Interviewer: What surface of the target does the binder cover?

Designer: A face of strands, with a helix along one side and loops at the rim, on a DUF1795 domain-containing protein from Rhodobacterales. All structures and binding outcomes here are computed predictions, not measurements.

Interviewer: The target sequence is: MDTIDFRFFRAQMPPGWDNQVMVTCTPPPGEEPRRSVVFLRKEMAPAESLSAFAALQRNALAAQLPRFSLMYDKPTELAGQTVPLIVYGWQADAGRLTQVQAFFPAEPGYAWLVTLTAAAEAYDALLPEFQAMLAVFAPAREG

The starting design, a 65-residue minibinder, is: SKLAKILLDQVVNQAKHYKGMTDDDMEIFFLGFVASNIDEFSKLSKKEIKQVLKDFKKEIKEINQ

Predicted structure:
């Protein structure tokens, strides 16, 4: 496991300017099993709790993804905190996928959404790797 | 659909610097992006989402030519 450490600068912006942060991580192209990780900072609705935000995301996934099947949906201890975690399967055109989403607090009004994706048949073999990635997630230090 | 174009441009911008992605790599990448942005993709029809995936693969292949 290589540590990735994103050090951000500090800046001031006019009110209402959009601020998007997305980081994607993939193995070398063609490496099996196929998998990916997305780290996305998402703005939550005003006063929305992390658990409420996660429930809305889960409901949207269930409504949109063909043959969605929820495998896990519980608050889970990750990286020294209790966070929403979901695991689900669904049918993409090329085959069945299993995805994991973990929801970590970011700055006020924002959440880190971590999404791991793999083919369903590879998930059991990848579970230790996915658990290791989630177990060490740490938001950037406050400046 | 303006939203579909915005989402396509976003996923292409994220993927375009990864050289040598296979069709399967592109699909796994795209579907990770969809799940991460499901709130936006929920505003699109299933037909539109399929078209965004088609267009994504086409654009990545063209960039990598």
């Amino acid at each position: 496991m290589d540590t990735i450490d994103f050090r951000f600068f500090r800046a001031q912006m006019p009110p209402g300017w959009d601020n998007q942060v997305m980081v994607t991580c993939t193995p070398p192209p063609g490496e099996e099993p196929r998998r990916s990780v997305v780290f996305l900072r998402k703005e939550m609705a005003p006063a929305e709790s992390l658990s409420a935000f996660a429930a809305l995301q889960r409901n949207a996934l269930a409504a949109q993804l063909p043959r969605f099947s929820l495998m896990y949906d519980k608050p889970t201890e990750l990286a020294g905190q209790t966070v929403p975690l979901i695991v689900y399967g669904w049918q993409a055109d090329a085959g069945r996928l299993t995805q994991v989403q973990a929801f970590f607090p970011a700055e006020p009004g924002y959440a880190w959404l971590v999404t791991l994706t793999a083919a369903a048949e590879a998930y059991d073999a990848l579970l230790p790797e996915f658990q290791a990635m989630l177990a060490v997630f740490a938001p950037a230090r406050e400046g | 659909s303006k939203l579909a174009k915005i989402l396509l441009d976003q996923v292409v911008n994220q993927a375009k610097h990864y050289k040598g992605m296979t069709d399967d790599d592109m699909e796994i990448f795209f579907l990770g992006f969809v799940a991460s942005n499901i709130d936006e993709f929920s505003k699109l029809s299933k037909k539109e989402i399929k078209q965004v995936l088609k267009d994504f693969k086409k654009e990545i292949k063209e960039i990598n030519q």

Each swap is in the binder. What happens with Phe41 to Tyr, Leu44 to Phe and Lys50 to Gly?

Designer: Predicted binding is much weaker. Phe41 and Leu44 only graze the target's Gln64, and Lys50 its Asp93. The mutant has no reliable placement, perhaps because extra bulk and a helical glycine disturb its fold.

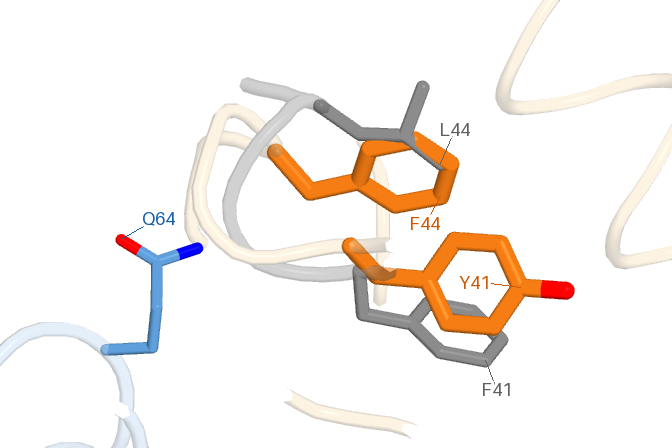
Leu44 to Phe and Phe41 to Tyr near target Gln64, with old side chains gray, new ones orange and target residues blue. The close-ups each come from a single predicted structure, whose polar contacts are dashed; the text counts only contacts that most of the models share.

Interviewer: And Leu31 to Lys with Phe33 to Tyr?

Designer: That is expected to hurt. Leu31 rests on the target's Trp90 and Leu97, and Phe33 on its Met22. A charge and a hydroxyl may suit these greasy patches poorly, though the new contacts are uncertain.

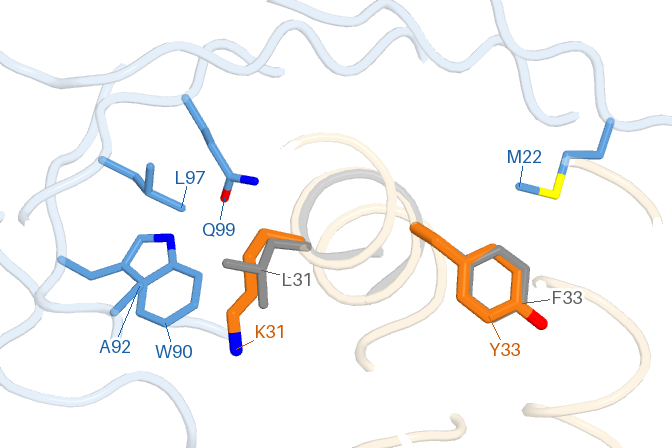
Leu31 to Lys and Phe33 to Tyr near target Met22, Trp90 and Leu97.

Interviewer: What about Met21 to Thr and Phe33 to Leu?

Designer: The modelled interface deteriorates, leaving no dependable pose. Met21 only brushes the target's Pro29, so I suspect the loss of the ring against its Met22.

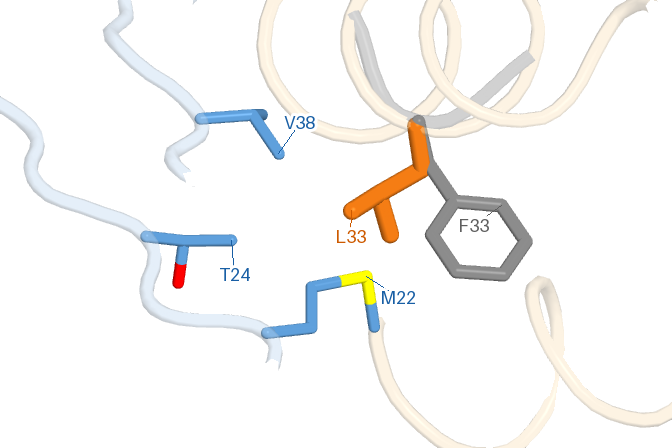
Phe33 to Leu near target Met22, Thr24 and Val38.

Interviewer: Suppose Phe33 to Leu comes with Lys46 to Tyr?

Designer: This is expected to be a weaker binder, again without a clear placement. Lys46 hardly reaches the target's Ala63 and Gln64. The shared swap points toward Phe33 without isolating it.

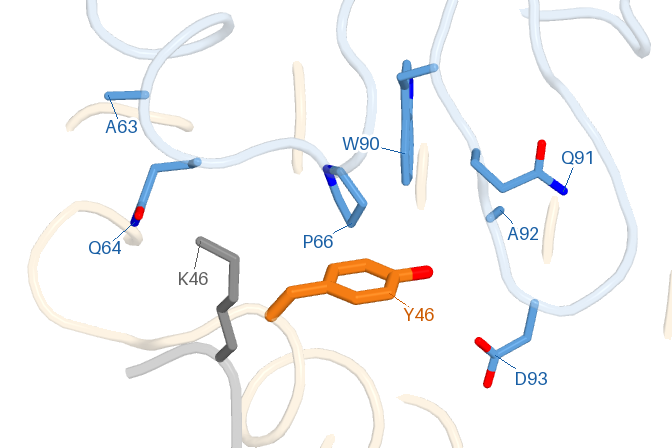
Lys46 to Tyr near target Ala63 and Gln64.

Interviewer: How do Gln14 to His and Leu31 to Ser fare?

Designer: The modelled interface improves, and this mutant replaces the start as the current lead. His14 keeps glutamine's contacts with the target's Met22 and Thr24. Ser31 gives up target Leu97 but retains Trp90 and a backbone hydrogen bond to Gln99. Elsewhere, binder Glu27 and Ile28 gain target Ala94 and Ala118 respectively, while binder Asp25 loses a hydrogen bond. A smaller residue may let the helix settle differently, but either swap could be responsible.

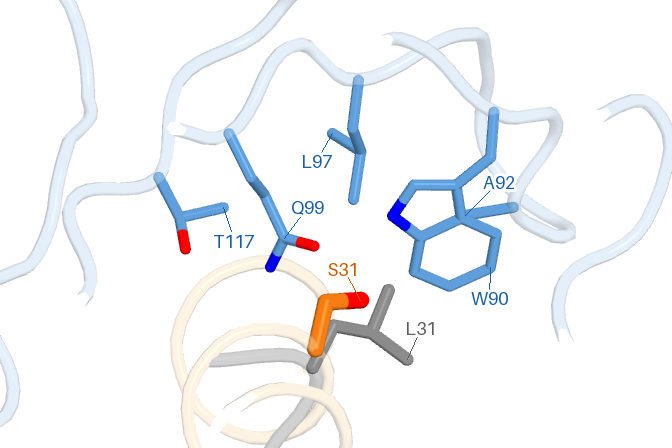
Leu31 to Ser near target Trp90, Leu97 and Gln99.

Interviewer: What of Tyr18 to Phe and Asn37 to Leu?

Designer: Predicted binding is far weaker, with no trustworthy pose. Tyr18 hydrogen-bonds to the backbone and side chain of the target's Thr24, and phenylalanine lacks its hydroxyl. Asn37 skims target Met22 and Leu40 and might help shape its own loop.

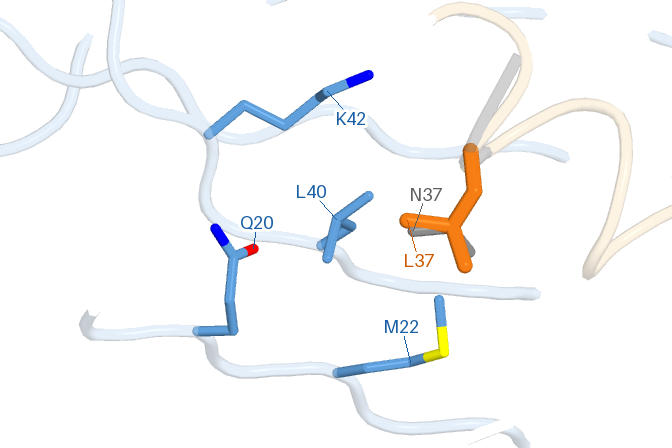
Asn37 to Leu near target Gln20, Met22, Leu40 and Lys42.

Interviewer: And Glu27 to Lys with Ile38 to Leu?

Designer: They are expected to hurt badly, and the placement becomes uncertain. Lysine should relieve Glu27's repulsion with the target's Asp93, but may disturb its contact with Ala94. Ile38 sits against target Ala60, Leu61 and Gln64, where leucine's different branching may fit poorly.

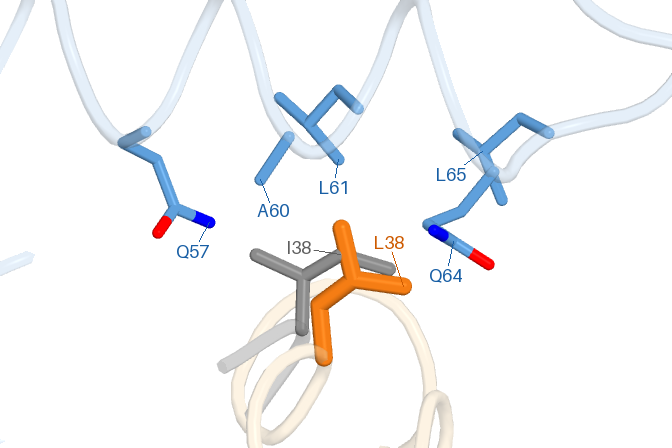
Ile38 to Leu near target Ala60, Leu61 and Gln64.

Interviewer: What follows from Asp24 to Glu, Asn37 to Leu and Ser42 to Lys?

Designer: The modelled interface deteriorates sharply, with no reliable pose. All three original residues touch the target only lightly, so contacts explain little, although Asn37 to Leu recurs.

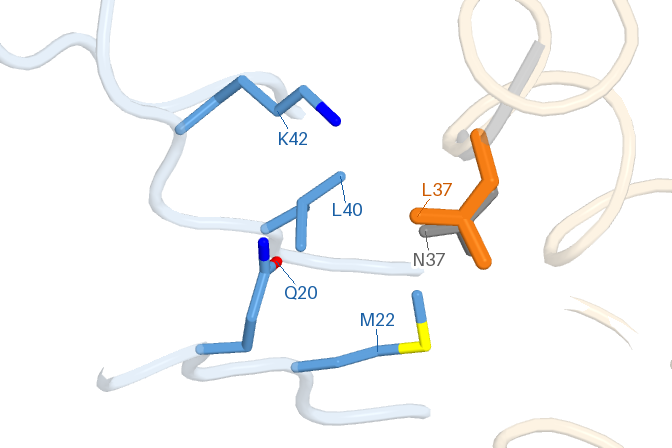
Asn37 to Leu beside target Gln20, Met22, Leu40 and Lys42.

Interviewer: How about Asp24 to Glu, Val34 to Arg and Ala35 to Asn?

Designer: Predicted binding is stronger, and all three enter the current lead. Asn35 keeps alanine's backbone hydrogen bond to the target's Gln101, adds one to Gln99, and nestles against Leu61 and Leu65. An amide plausibly suits that partly polar spot, though it isn't tested alone. Binder Arg34 grazes target Trp90, where valine had no steady contact, while Glu24 comes near the like-charged target Glu121.

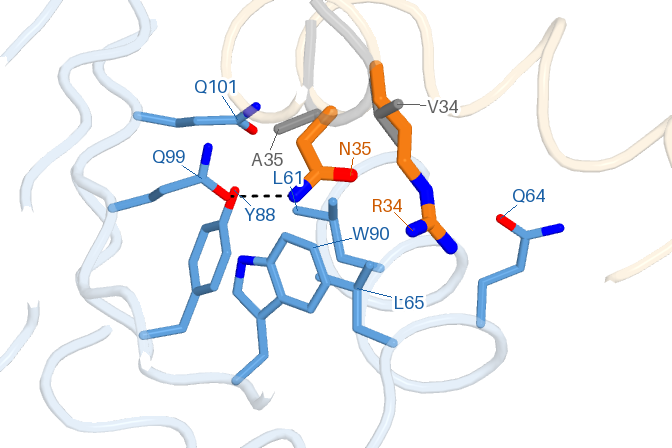
Ala35 to Asn and Val34 to Arg near target Leu61, Leu65, Trp90 and Gln99.

Interviewer: What do Asn37 to Ile and Phe41 to Tyr do?

Designer: The mutant is expected to be a much weaker binder. Both positions still only brush the target, but binder His14 loses target Met22, and Tyr18 loses Thr26 and one hydrogen bond to Thr24. The swaps may shift the binder, loosening a distant edge.

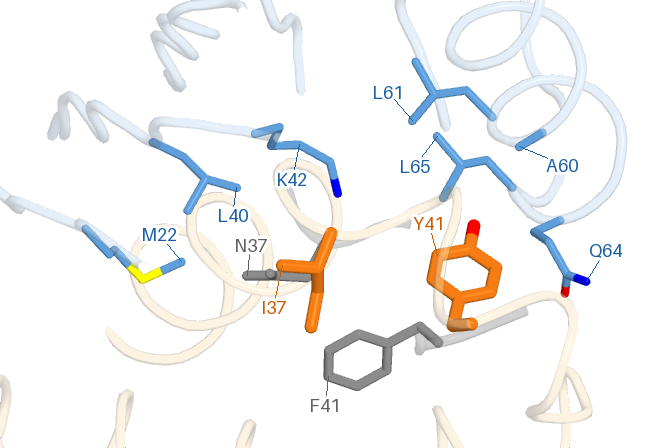
Asn37 to Ile and Phe41 to Tyr near target Leu40, Lys42 and Gln64.

Interviewer: And Glu27 to Asp, Arg34 to Asp and Leu44 to Val?

Designer: Predicted binding is far weaker, and no pose is dependable. Glu27 now hydrogen-bonds to the backbone of the target's Asp93 and Ala94, which a shorter acid may not reach. Asp34 also reverses a charge near target Trp90. Leu44 has no steady target contact to lose.

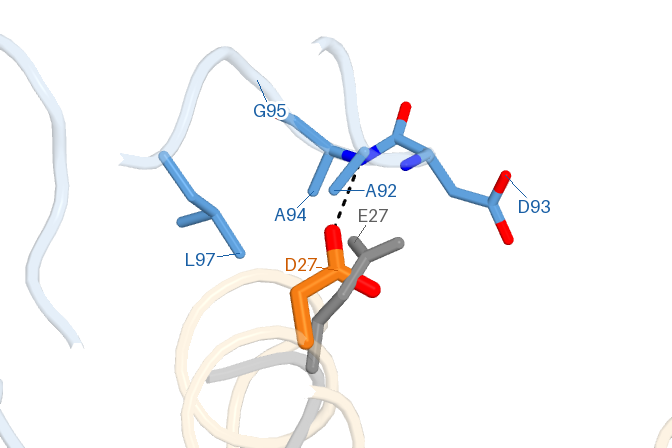
Glu27 to Asp near target Ala92, Asp93 and Ala94.

Interviewer: What about Ile6 to Glu and Met26 to Lys?

Designer: Predicted binding is essentially unchanged, so the current lead stays. Neither position steadily touches the target, before or after, though binder Glu27 loses its hydrogen bond to target Ala94.

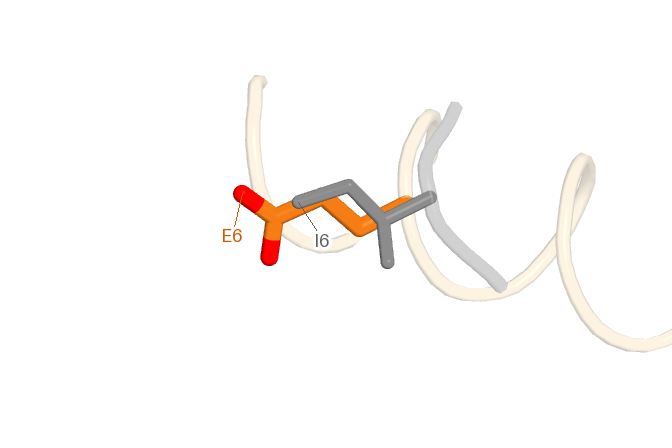
Ile6 to Glu, with no target residue close enough to draw.

Interviewer: And Glu24 to Ala with Phe33 to Ile?

Designer: The pair is expected to hurt. Ala24 removes a like-charge pairing, and Ile33 touches the target's Thr24 as well as Met22. But binder His14 loses both those residues, and Tyr18 loses its bond to the Thr24 backbone. The Phe33 ring may hold these neighbours in place.

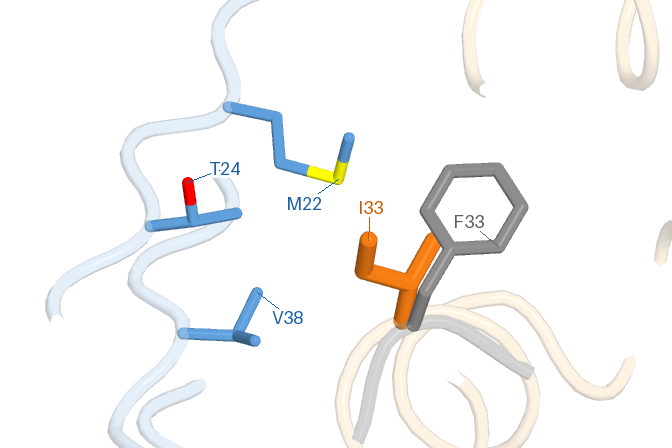
Phe33 to Ile near target Met22, Thr24 and Val38.

Interviewer: How do Ile28 to Leu and Ser42 to Lys fare?

Designer: They are expected to help, and both join the current lead. Leu28 keeps the target's Arg34, Arg35 and Thr117 and adds Ala118, perhaps a better fit in shape. Binder Lys42 lies against target Gln64, as serine did. Binder Asp39 gains a hydrogen bond to target Gln57, while Glu27 loses one to Ala94. The credit can't be divided.

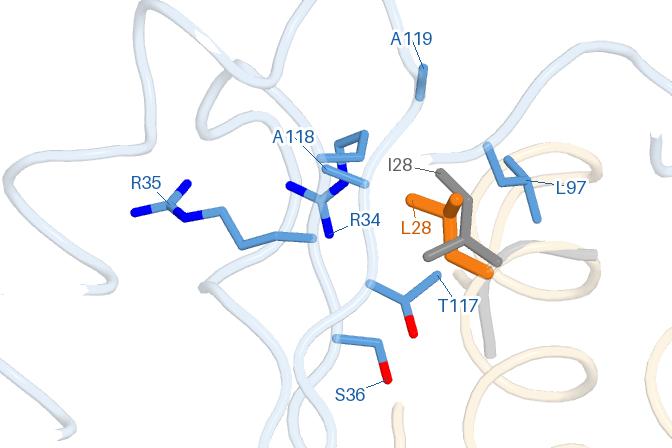
Ile28 to Leu near target Arg34, Arg35, Thr117 and Ala118.

Interviewer: What happens with Tyr18 to Phe, Gly20 to Asp and Gly32 to Ser?

Designer: The modelled interface deteriorates. Phe18 touches the target's Thr24 and Thr26 but loses both hydrogen bonds. Asp20 gains target Pro29. Where glycine made only light contact, Ser32 hydrogen-bonds to target Ser36 and Thr117, yet binder Leu28 loses Thr117, possibly through crowding.

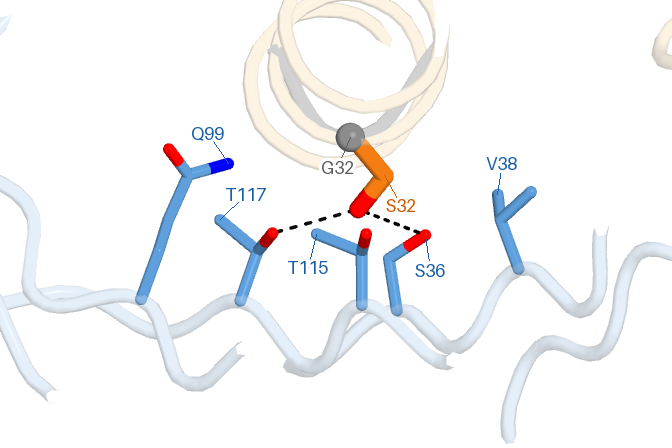
Gly32 to Ser near target Ser36, Val38 and Thr117.

Interviewer: And Tyr18 to Phe and Gly20 to Asp with Leu53 to Tyr?

Designer: Predicted binding is much weaker. Asp20 again meets the target's Pro29, but Phe18 has no steady contact, and Tyr53 loses leucine's slight touch on target Asp93. Despite gains elsewhere, binder His14 leaves target Met22 and Thr24, suggesting that this edge lifts away.

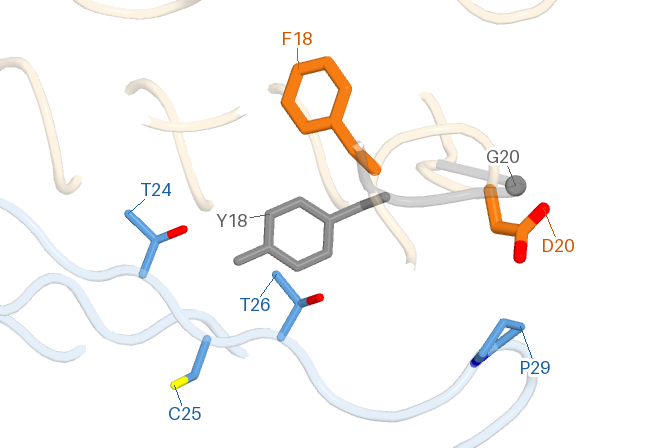
Tyr18 to Phe and Gly20 to Asp near target Thr24, Thr26 and Pro29.

Interviewer: What about just Tyr18 to Phe and Gly32 to Ser?

Designer: That is expected to be a weaker binder. Again Phe18 loses its bonds to the target's Thr24, and Ser32 bonds to target Ser36 and Thr117 while Leu28 loses Thr117. The decline therefore doesn't require Asp20.

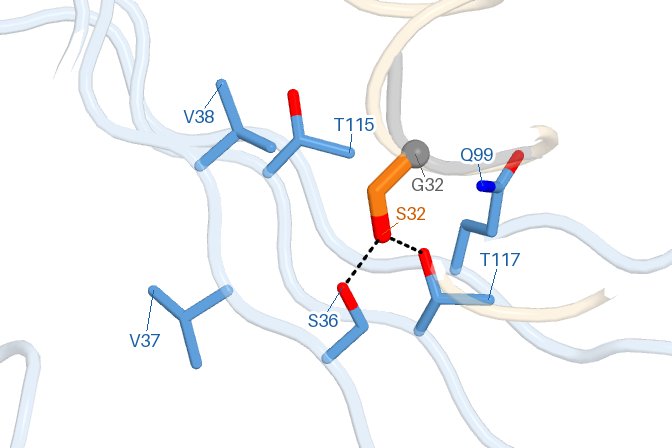
Gly32 to Ser beside target Ser36, Val38 and Thr117.

Interviewer: Which design is best overall?

Designer: The one carrying His14, Glu24, Leu28, Ser31, Arg34, Asn35 and Lys42. Its modelled interface is confident, and predicted binding is far stronger than at the start. Its sequence is: SKLAKILLDQVVNHAKHYKGMTDEDMELFFSGFRNSNIDEFKKLSKKEIKQVLKDFKKEIKEINQ

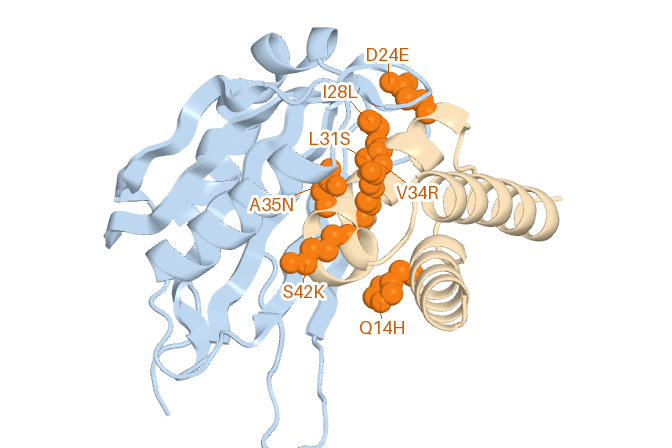
The final complex, with the target pale blue, the binder pale orange and side chains that differ from the start as orange spheres.

Interviewer: So what does this target want from a binder?

Designer: The predictions favor a hydroxyl-bearing Tyr18 at the target's Thr24, with His14, Phe29 and Phe33 covering its Met22 to Thr26 stretch. They favor Leu28 against target Thr117 and Ala118, a small Ser31 beside Trp90, and a nonpolar Ile38 against the target's helix. Polar partners complete the interface: binder Asn35 for target Gln99 and Gln101, binder Ser36 for target Thr115, and the acids Asp25 and Asp39 for target Arg34 and Lys42 respectively.

Since swaps always come in groups, the cautions are inferences. In the binder, the predictions argue against removing the Tyr18 hydroxyl, replacing Phe33 or Glu27, making Asn37 hydrophobic, or putting tyrosine at position 41, and they give no reason to enlarge Gly32.